The binder, a nanobody, covers a patch of β-strands and an adjoining loop on the MD-2-related lipid-recognition domain-containing protein of Stentor coeruleus. This surface mixes aromatic rings with acidic and basic side chains. All structures and binding effects described here are computed, not measured.

Target sequence: MKTIILVSILIVFAFAEQNEYGIGQSCDSTTPFVVSNFAVDPFPPTAGVQMNVNMYGTFSKDTYVSDISVRTRLNGGAWSYKYIDVGQTFKYGQVYTFAFPVTAGSTSGLYETQVRLESKEGSPFSCWDFSYHIA

Starting nanobody: QVQLVESGGGLVQPGGSLRLSCAASGITFSDSTAGWYRQAPGKQRELVARSPSEDYTIYADSVKGRFTISRDNDKSTVYLQMNSLKPEDTAVYYCNIKEFGFGSSGYTDSWGQGTQVTVSS

Backbone model:
């Protein structure tokens, strides 16, 4: 009598979409700060947890960066805005990591966050978009 | 479509004050950065102050401590309070409303017609 042992490994992957750039994808603006990696830790977050964002890239021309604009919306609702001072000139070819915290929302739903580097006039030099769910 | 109504310019003596206002319609003001630029004769237009939100502001170094930008999202209006005016502040002042969006083209970047500010004894 042959006993057949079936081992079923049910692996439910909640695939956070990762690509060669890390978490998320570019928005409309991709220059002069060309993002090559965008890391978020922890990711996905639990409610109210601080995410450490590291946006790594290269400047394709001499650029004065005034600020980082961070906007978040829940379930396609109104945007909430936060700004981080930079006030620094970067040179052509300079590699740099912009590192800053983003607090995850506490209300359950789908969050979309957009990160932009901006001139003094508010023109974007880079735009990166990522999303996460809170249960 | 988009309309910007500027007011508050004029002639003032050195050390005086003026308050500029710019009321916007036809845009989503709360999703826009609002600002003031100026252009003196023979000079390039330059940023004076920008207000991306009600609680974040950016100033040109030449006006810090003397000028205050503010905005009222409910009235879709941006203000520039100009104190301790100097002759070098003489210029045409322009309201600018720029919707957050593309880094190149394809979003609204609206300019007022300009208001003259003259600081002269």
């Amino acid at each position: 009598m042959k006993t057949i042992i079936l081992v079923s490994i049910l692996i439910v992957f909640a695939f956070a979409e990762q690509n060669e750039y890390g978490i998320g994808q570019s928005c409309d603006s991709t220059t002069p700060f060309v993002v090559s990696n965008f890391a978020v830790d922890p990711f996905p977050p639990t409610a109210g947890v601080q995410m450490n964002v590291n946006m790594y890239g290269t400047f394709s021309k001499d650029t004065y960066v005034s600020d980082i604009s961070v906007r978040t919306r829940l379930n396609g609702g109104a945007w909430s805005y936060k700004y981080i001072d930079v006030g620094q000139t970067f040179k052509y070819g300079q590699v740099y990591t912009f590192a800053f915290p983003v607090t995850a929302g506490s209300t359950s739903g789908l969050y979309e966050t957009q990160v932009r580097l901006e001139s003094k006039e508010g023109s974007p030099f880079s735009c990166w978009d990522f999303s996460y769910h809170i249960a | 479509q988009v309309q910007l109504v500027e007011s508050g310019g004029g002639l003032v003596q050195p050390g005086g004050s003026l308050r500029l206002s710019c009321a916007a319609s036809g845009i989503t003001f709360s999703d826009s950065t609002a600002g003031w630029y100026r252009q003196a004769p023979g000079k390039q237009r330059e940023l004076v102050a920008r207000s991306p939100s009600e609680d974040y502001t950016i100033y040109a170094d030449s006006v810090k401590g003397r000028f205050t930008i503010s905005r009222d999202n409910d009235k879709s209006t941006v203000y520039l309070q100009m104190n301790s005016l100097k002759p070098e502040d003489t210029a045409v002042y322009y309201c600018n409303i720029k919707e957050f969006g593309f880094g190149s083209s394809g979003y609204t970047d609206s300019w007022g017609q300009g208001t003259q500010v003259t600081v002269s004894s």

Numbering runs sequentially along each chain rather than following an antibody scheme, and residues belong to the binder unless marked as the target's.

In the starting model, the second binding loop, CDR2, sets Arg50 against target Asp67 and Glu118, and Pro52 and Tyr56 against target Tyr83. Asp31 in CDR1 reaches target Tyr81, while Phe100 in CDR3 rests on target Arg116. Framework residues Tyr37, Leu47 and Ile58 meet the target's loop at Lys120 and Glu121. Each mutant is made from, and compared with, the parent sequence, meaning the best design so far.

## Mutant 1: Y107R

Tyr107 in CDR3 only grazes target Pro124. Replacing it with arginine is predicted to weaken binding greatly, and the parent sequence stays. The mutant has no reliable pose, and so light a contact does not explain the loss. The ring may support the shape of CDR3, or a positive charge may be unwelcome here.

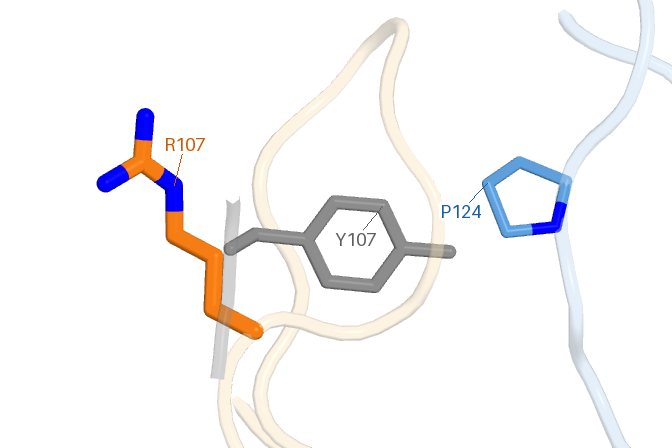
Y107R beside target Pro124, with the old side chain in gray, the new one in orange and the target in blue. Each close-up shows one of several predicted models, with close polar atoms joined by dashes; the discussion ignores those that don't recur across predictions.

## Mutant 2: Y56V and K98N

Tyr56 lies against target Asp67, Tyr83 and Asp85 and hydrogen-bonds to the last, while Lys98 in CDR3 brushes target Glu121 and Ser123. The predicted effect is strongly negative, so both substitutions are dropped. The model cannot place this mutant with confidence. Valine lacks tyrosine's reach and hydroxyl, a plausible cause, although K98N may contribute.

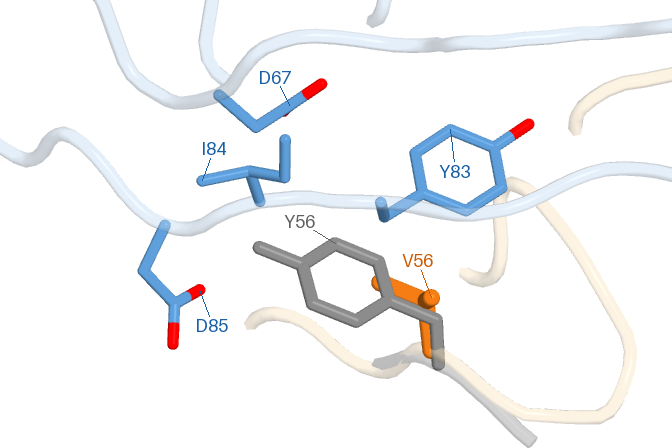
Y56V laid onto the parent's pose, with target Asp67, Tyr83 and Asp85.

## Mutant 3: S53T and F102Y

Ser53 in CDR2 just reaches target Tyr83, and Phe102 in CDR3 has no lasting partner. Together the substitutions are expected to enhance affinity, and this mutant becomes the parent sequence.

Thr53 now presses on target Tyr83, and Tyr102 on target Gln114. In the framework, Leu47 meets target Glu121, while target Lys120 gains a hydrogen bond with the Tyr59 backbone and a salt bridge with Asp61. Threonine's extra methyl group may fit well against the aromatic ring, but neither substitution can be credited alone.

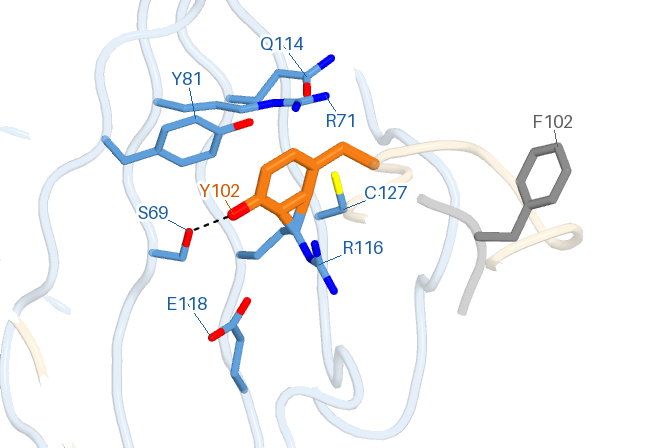
F102Y, with the old binder laid onto the new pose near target Arg71, Gln114 and Arg116.

## Mutant 4: D31A and P52L

Asp31 hydrogen-bonds to target Tyr81, and Pro52 sits against target Tyr83. By the model, the double mutant is much less likely to bind, and it is set aside. No dependable pose emerges. Alanine cannot keep the side-chain hydrogen bond, and leucine swaps a compact, rigid ring for a bulkier group, so either could be responsible.

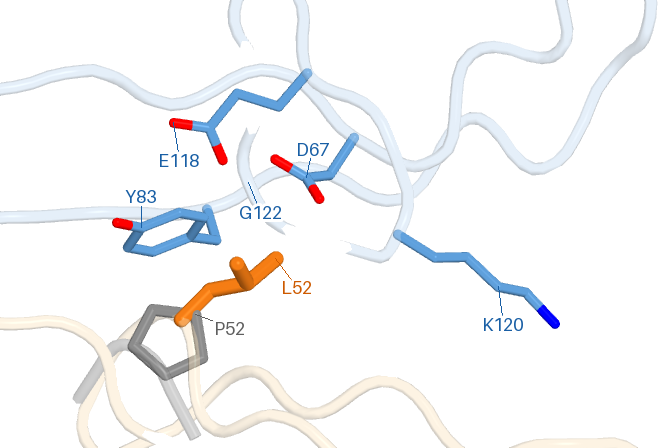
P52L laid onto the parent's pose, with target Asp67, Tyr83 and Glu118.

## Mutant 5: G101D

Gly101 in CDR3 makes no persistent contact with the target. Aspartate leaves predicted binding about the same, and the parent sequence is kept. Asp101 finds no steady partner either, which probably explains why it is tolerated. The hydrogen bond from Asp31 to target Tyr81 disappears, without an evident net cost here.

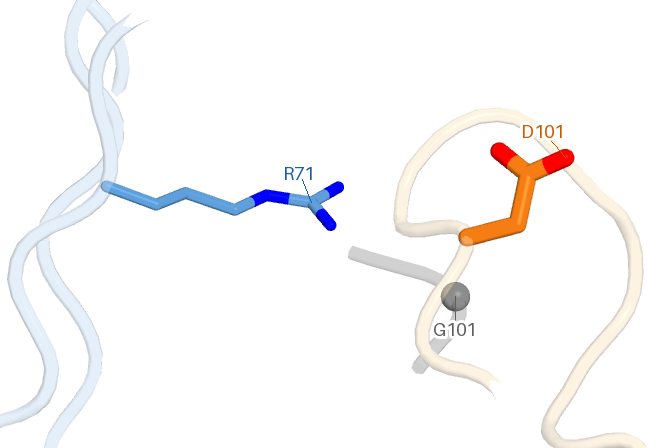
G101D, shown with target Arg71.

## Mutant 6: F100H and S104D

In the current parent sequence, Phe100 leans on target Tyr81, and Ser104, further along CDR3, skims target Asp28. This pair is expected to reduce affinity and is not carried forward.

His100 still meets target Tyr81, but the binder shifts. Arg50 gains a hydrogen bond to target Ser66, while Leu47 loses target Glu121, and Ile58 and Tyr59 lose their contacts with target Lys120. A more polar ring may pack less well, or Asp104 may be repelled by target Asp28.

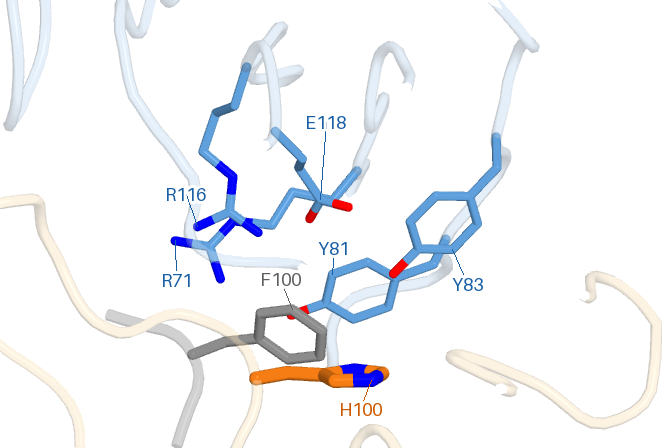
F100H among target Arg71, Tyr81 and Arg116.

## Mutant 7: R50K and S105M

Arg50 forms salt bridges with target Asp67 and Glu118 and hydrogen-bonds to the backbone of target Ser119 and Lys120. Ser105 in CDR3 has no stable contact. Binding is predicted to weaken sharply, so the parent sequence stands.

The mutant's placement is uncertain. Lysine keeps the charge, but its single amino group probably cannot span as many partners as arginine's broad guanidinium group. A cost from methionine cannot be excluded.

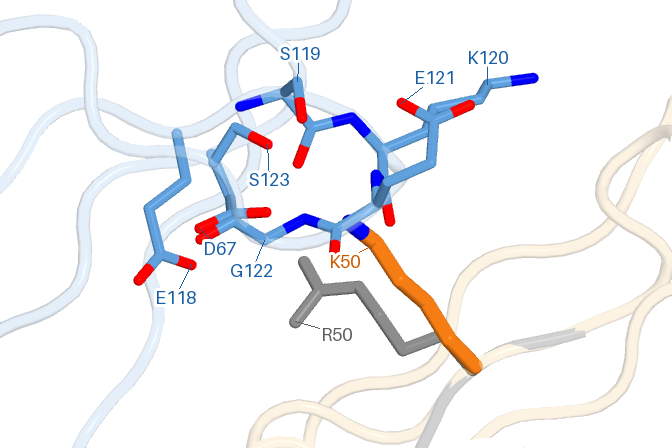
R50K laid onto the parent's pose, with target Asp67, Glu118, Ser119 and Lys120.

## Mutant 8: Y56V

This time Tyr56, which touches target Asp67, Tyr83 and Asp85, changes alone. The predicted effect is negative, and tyrosine is retained.

Val56 holds no steady contact, and the binder moves. Asp31 and Leu47 lose contacts, while Tyr37, Arg50 and Pro52 find new ones. Valine seems too short to replace the ring and its hydrogen bond. The larger loss in mutant 2 suggests that K98N also hurts, though the parents differ.

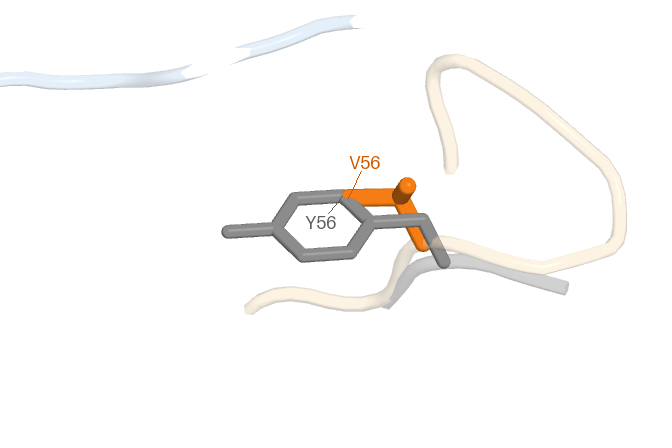
Y56V, with the old binder laid onto the new pose and no target residue close enough to draw.

## Mutant 9: Y102A

Tyr102 rests against target Gln114. Trimming it to alanine is predicted to strengthen binding, giving a new parent sequence.

Ala102 only brushes target Arg71 and Trp79. Elsewhere, Lys98 settles against target Glu121 and Gly122 and Arg50 bonds to target Ser66, while Leu47, Ile58 and Tyr59 give up contacts with the target's loop. A small side chain may let CDR3 seat more comfortably. The tyrosine introduced in mutant 3 is evidently dispensable, despite its contact.

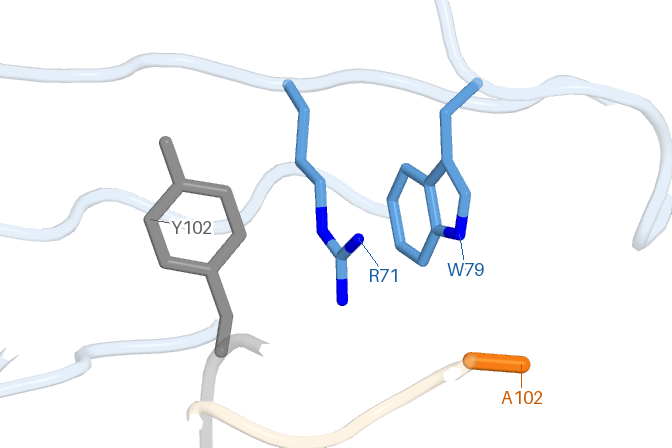
Y102A, with the old binder laid onto the new pose beside target Arg71 and Trp79.

## Mutant 10: P52L and G103D

Pro52 contacts target Tyr83, and Gly103 in CDR3 lightly touches target Arg71 and Gln114. The model makes this mutant far less likely to bind, and neither substitution is kept.

Leu52 still meets target Tyr83, Asp103 forms a salt bridge with target Arg73, and new hydrogen bonds reach the target's backbone. However, Asp31 loses target Tyr81, and Leu47 loses target Lys120. Proline and glycine both influence backbone shape, so loop strain may outweigh the added bonds.

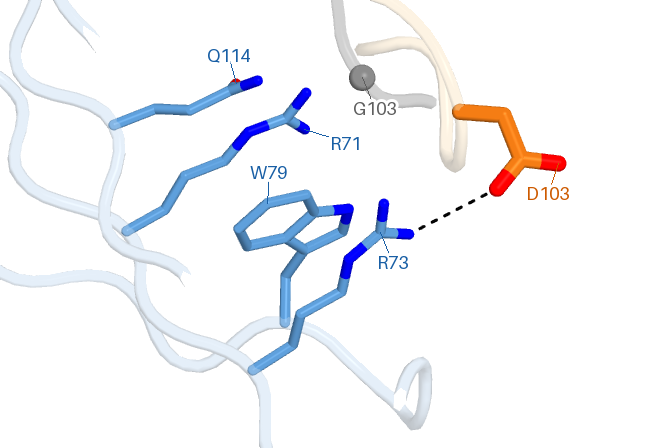
G103D with target Arg71, Arg73, Trp79 and Gln114.

## Mutant 11: R50K and Y107R

Arg50 still bridges target Asp67 and Glu118. Tyr107 now lies along target Ser123 and Pro124 and hydrogen-bonds to the serine. Changing both is expected to reduce affinity severely, leaving the parent sequence in place. There is no trustworthy pose to inspect. The result agrees with mutants 1 and 7, but does not isolate the cost of R50K.

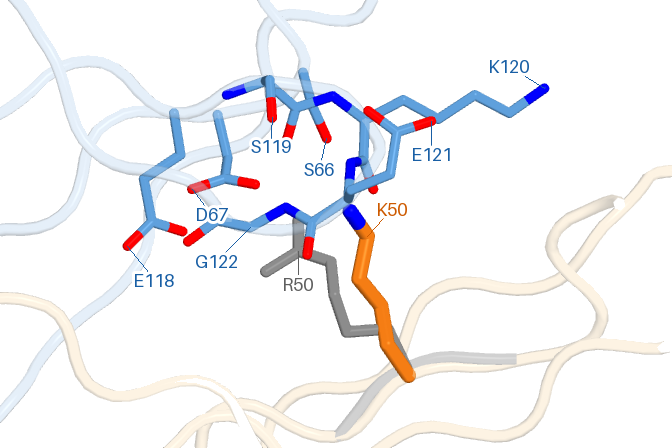
R50K laid onto the parent's pose, with target Ser66, Asp67 and Glu118.

## Mutant 12: Y56D and Y107V

Tyr56 covers target Asp67, Tyr83 and Asp85, and Tyr107 covers target Ser123 and Pro124. A large negative effect is predicted, and the pair is discarded. The model settles on no clear arrangement. Asp56 would probably face repulsion from the target's aspartates, while Val107 could not make tyrosine's hydrogen bond.

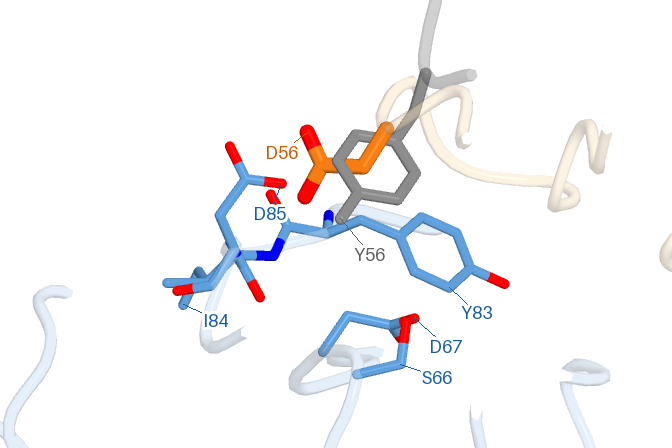
Y56D laid onto the parent's pose, near target Asp67, Tyr83 and Asp85.

## Mutant 13: G101A and G106S

Within CDR3, the Gly101 backbone now hydrogen-bonds to target Arg71, and Gly106 grazes target Asp28. This mutant is more likely to bind, by the model, and takes over as the parent sequence.

Both new residues keep the old contacts. Arg50 gains packing against target Lys120 but loses its bond to target Ser66, and Phe100 trades target Pro124 for target Arg116. These exchanges do not clearly explain the gain. Replacing flexible glycines may steady the loop in its bound shape, through either substitution or both.

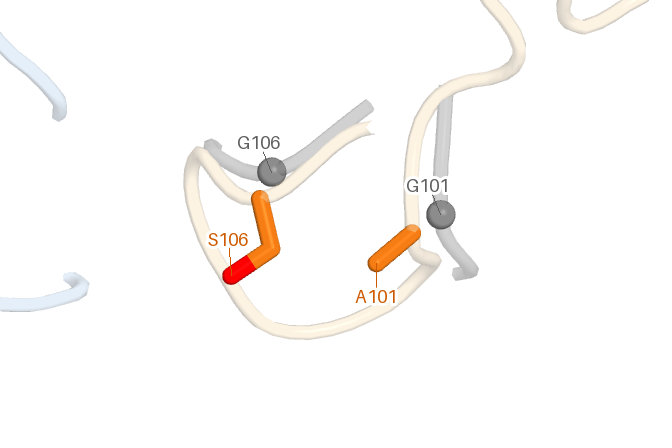
G101A and G106S, with no target residue near enough to be drawn.

## Mutant 14: D31G

Asp31 both touches and hydrogen-bonds to target Tyr81. Glycine is predicted to weaken binding, so aspartate stays. Gly31 hardly reaches the ring, suggesting that the lost contact matters. Since mutant 5 tolerates losing the hydrogen bond, reduced packing or a looser CDR1 may account for part of the cost.

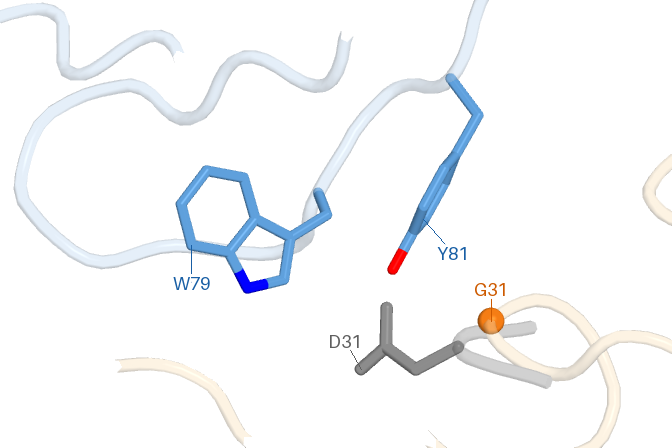
D31G beside target Trp79 and Tyr81.

## Mutant 15: A102Y and S105A

The Ala102 backbone bonds to target Arg71. Ser105 now hydrogen-bonds to target Asp28 and Thr30 and nestles against target Pro124 and Cys127. The substitutions are expected to reduce affinity greatly and are not adopted.

Tyr102 bonds to and lies against target Arg73 instead. Ala105 keeps its packing and its backbone bond to target Asp28 but loses the hydroxyl's bonds, while Ser104 gains a bond to that aspartate. Renewed bulk at 102 is a likely cost, consistent with mutant 9, and the missing hydroxyl may add to it.

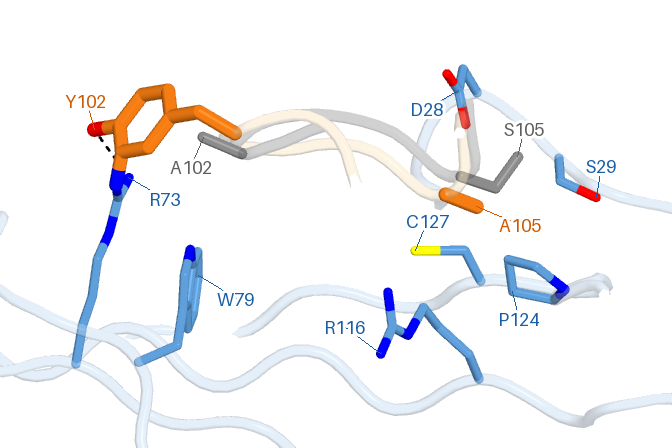
S105A and A102Y with target Asp28, Arg73, Pro124 and Cys127.

## Mutant 16: Y56R

Tyr56 sits against target Tyr83 and two acidic residues, target Asp67 and Asp85. With arginine, the predicted effect is strongly negative, and the parent sequence is unchanged.

Arg56 forms salt bridges with both aspartates and still touches target Tyr83, so contacts alone do not explain the loss. Stripping water from charged groups and immobilizing a flexible side chain may cost more than the bridges return.

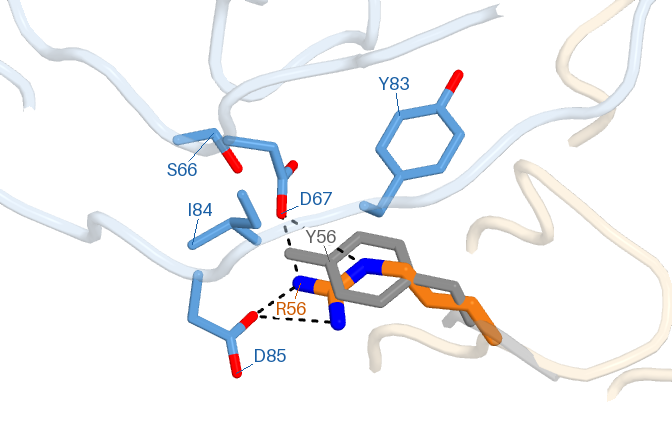
Y56R with target Asp67, Tyr83 and Asp85.

## The final design and what the predictions favor

The best design is mutant 13, which carries S53T, G101A, F102A and G106S relative to the start. It has a confidently modelled interface and is predicted to bind far more strongly than the starting nanobody.

Final sequence: QVQLVESGGGLVQPGGSLRLSCAASGITFSDSTAGWYRQAPGKQRELVARSPTEDYTIYADSVKGRFTISRDNDKSTVYLQMNSLKPEDTAVYYCNIKEFAAGSSSYTDSWGQGTQVTVSS

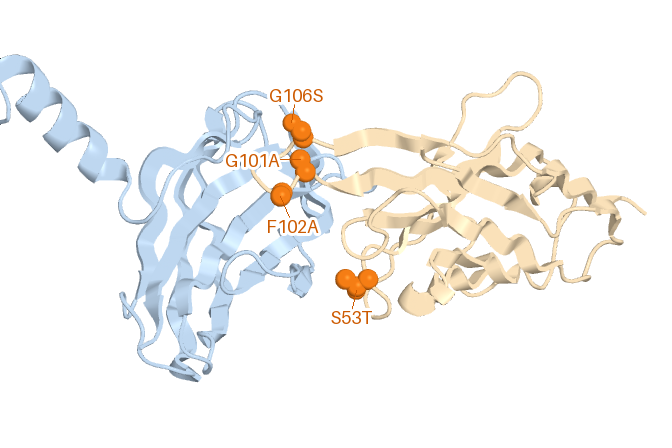
The final complex, with the target in pale blue, the binder in pale orange and side chains that differ from the start as orange spheres.

The predictions favor a CDR2 with arginine at 50, spanning target Asp67, Glu118 and the nearby loop backbone, and tyrosine at 56, offering a ring to target Tyr83 and a hydrogen bond to target Asp85. Compact Pro52 and Thr53 complete the packing on target Tyr83. Around this core, the model prefers aspartate at 31 against target Tyr81 and tyrosine at 107 along target Ser123 and Pro124. Tyr37, Leu47, Ile58 and Lys98 line the target's loop, and Phe100 covers target Arg116.

In the middle of CDR3, the favored side chains are small: alanines at 101 and 102, whose backbones bond to target Arg71, and serine at 105, whose hydroxyl reaches target Asp28 and Thr30.

Single substitutions argue against valine or arginine at 56, arginine at 107, glycine at 31 and tyrosine at 102. The case for preserving Arg50, Pro52, Lys98, Phe100 and Ser105 is less direct, because each changes only alongside another residue. Adding charge just to make a salt bridge is also best avoided, since the new bridges at 56 and 103 both accompany much weaker predicted binding.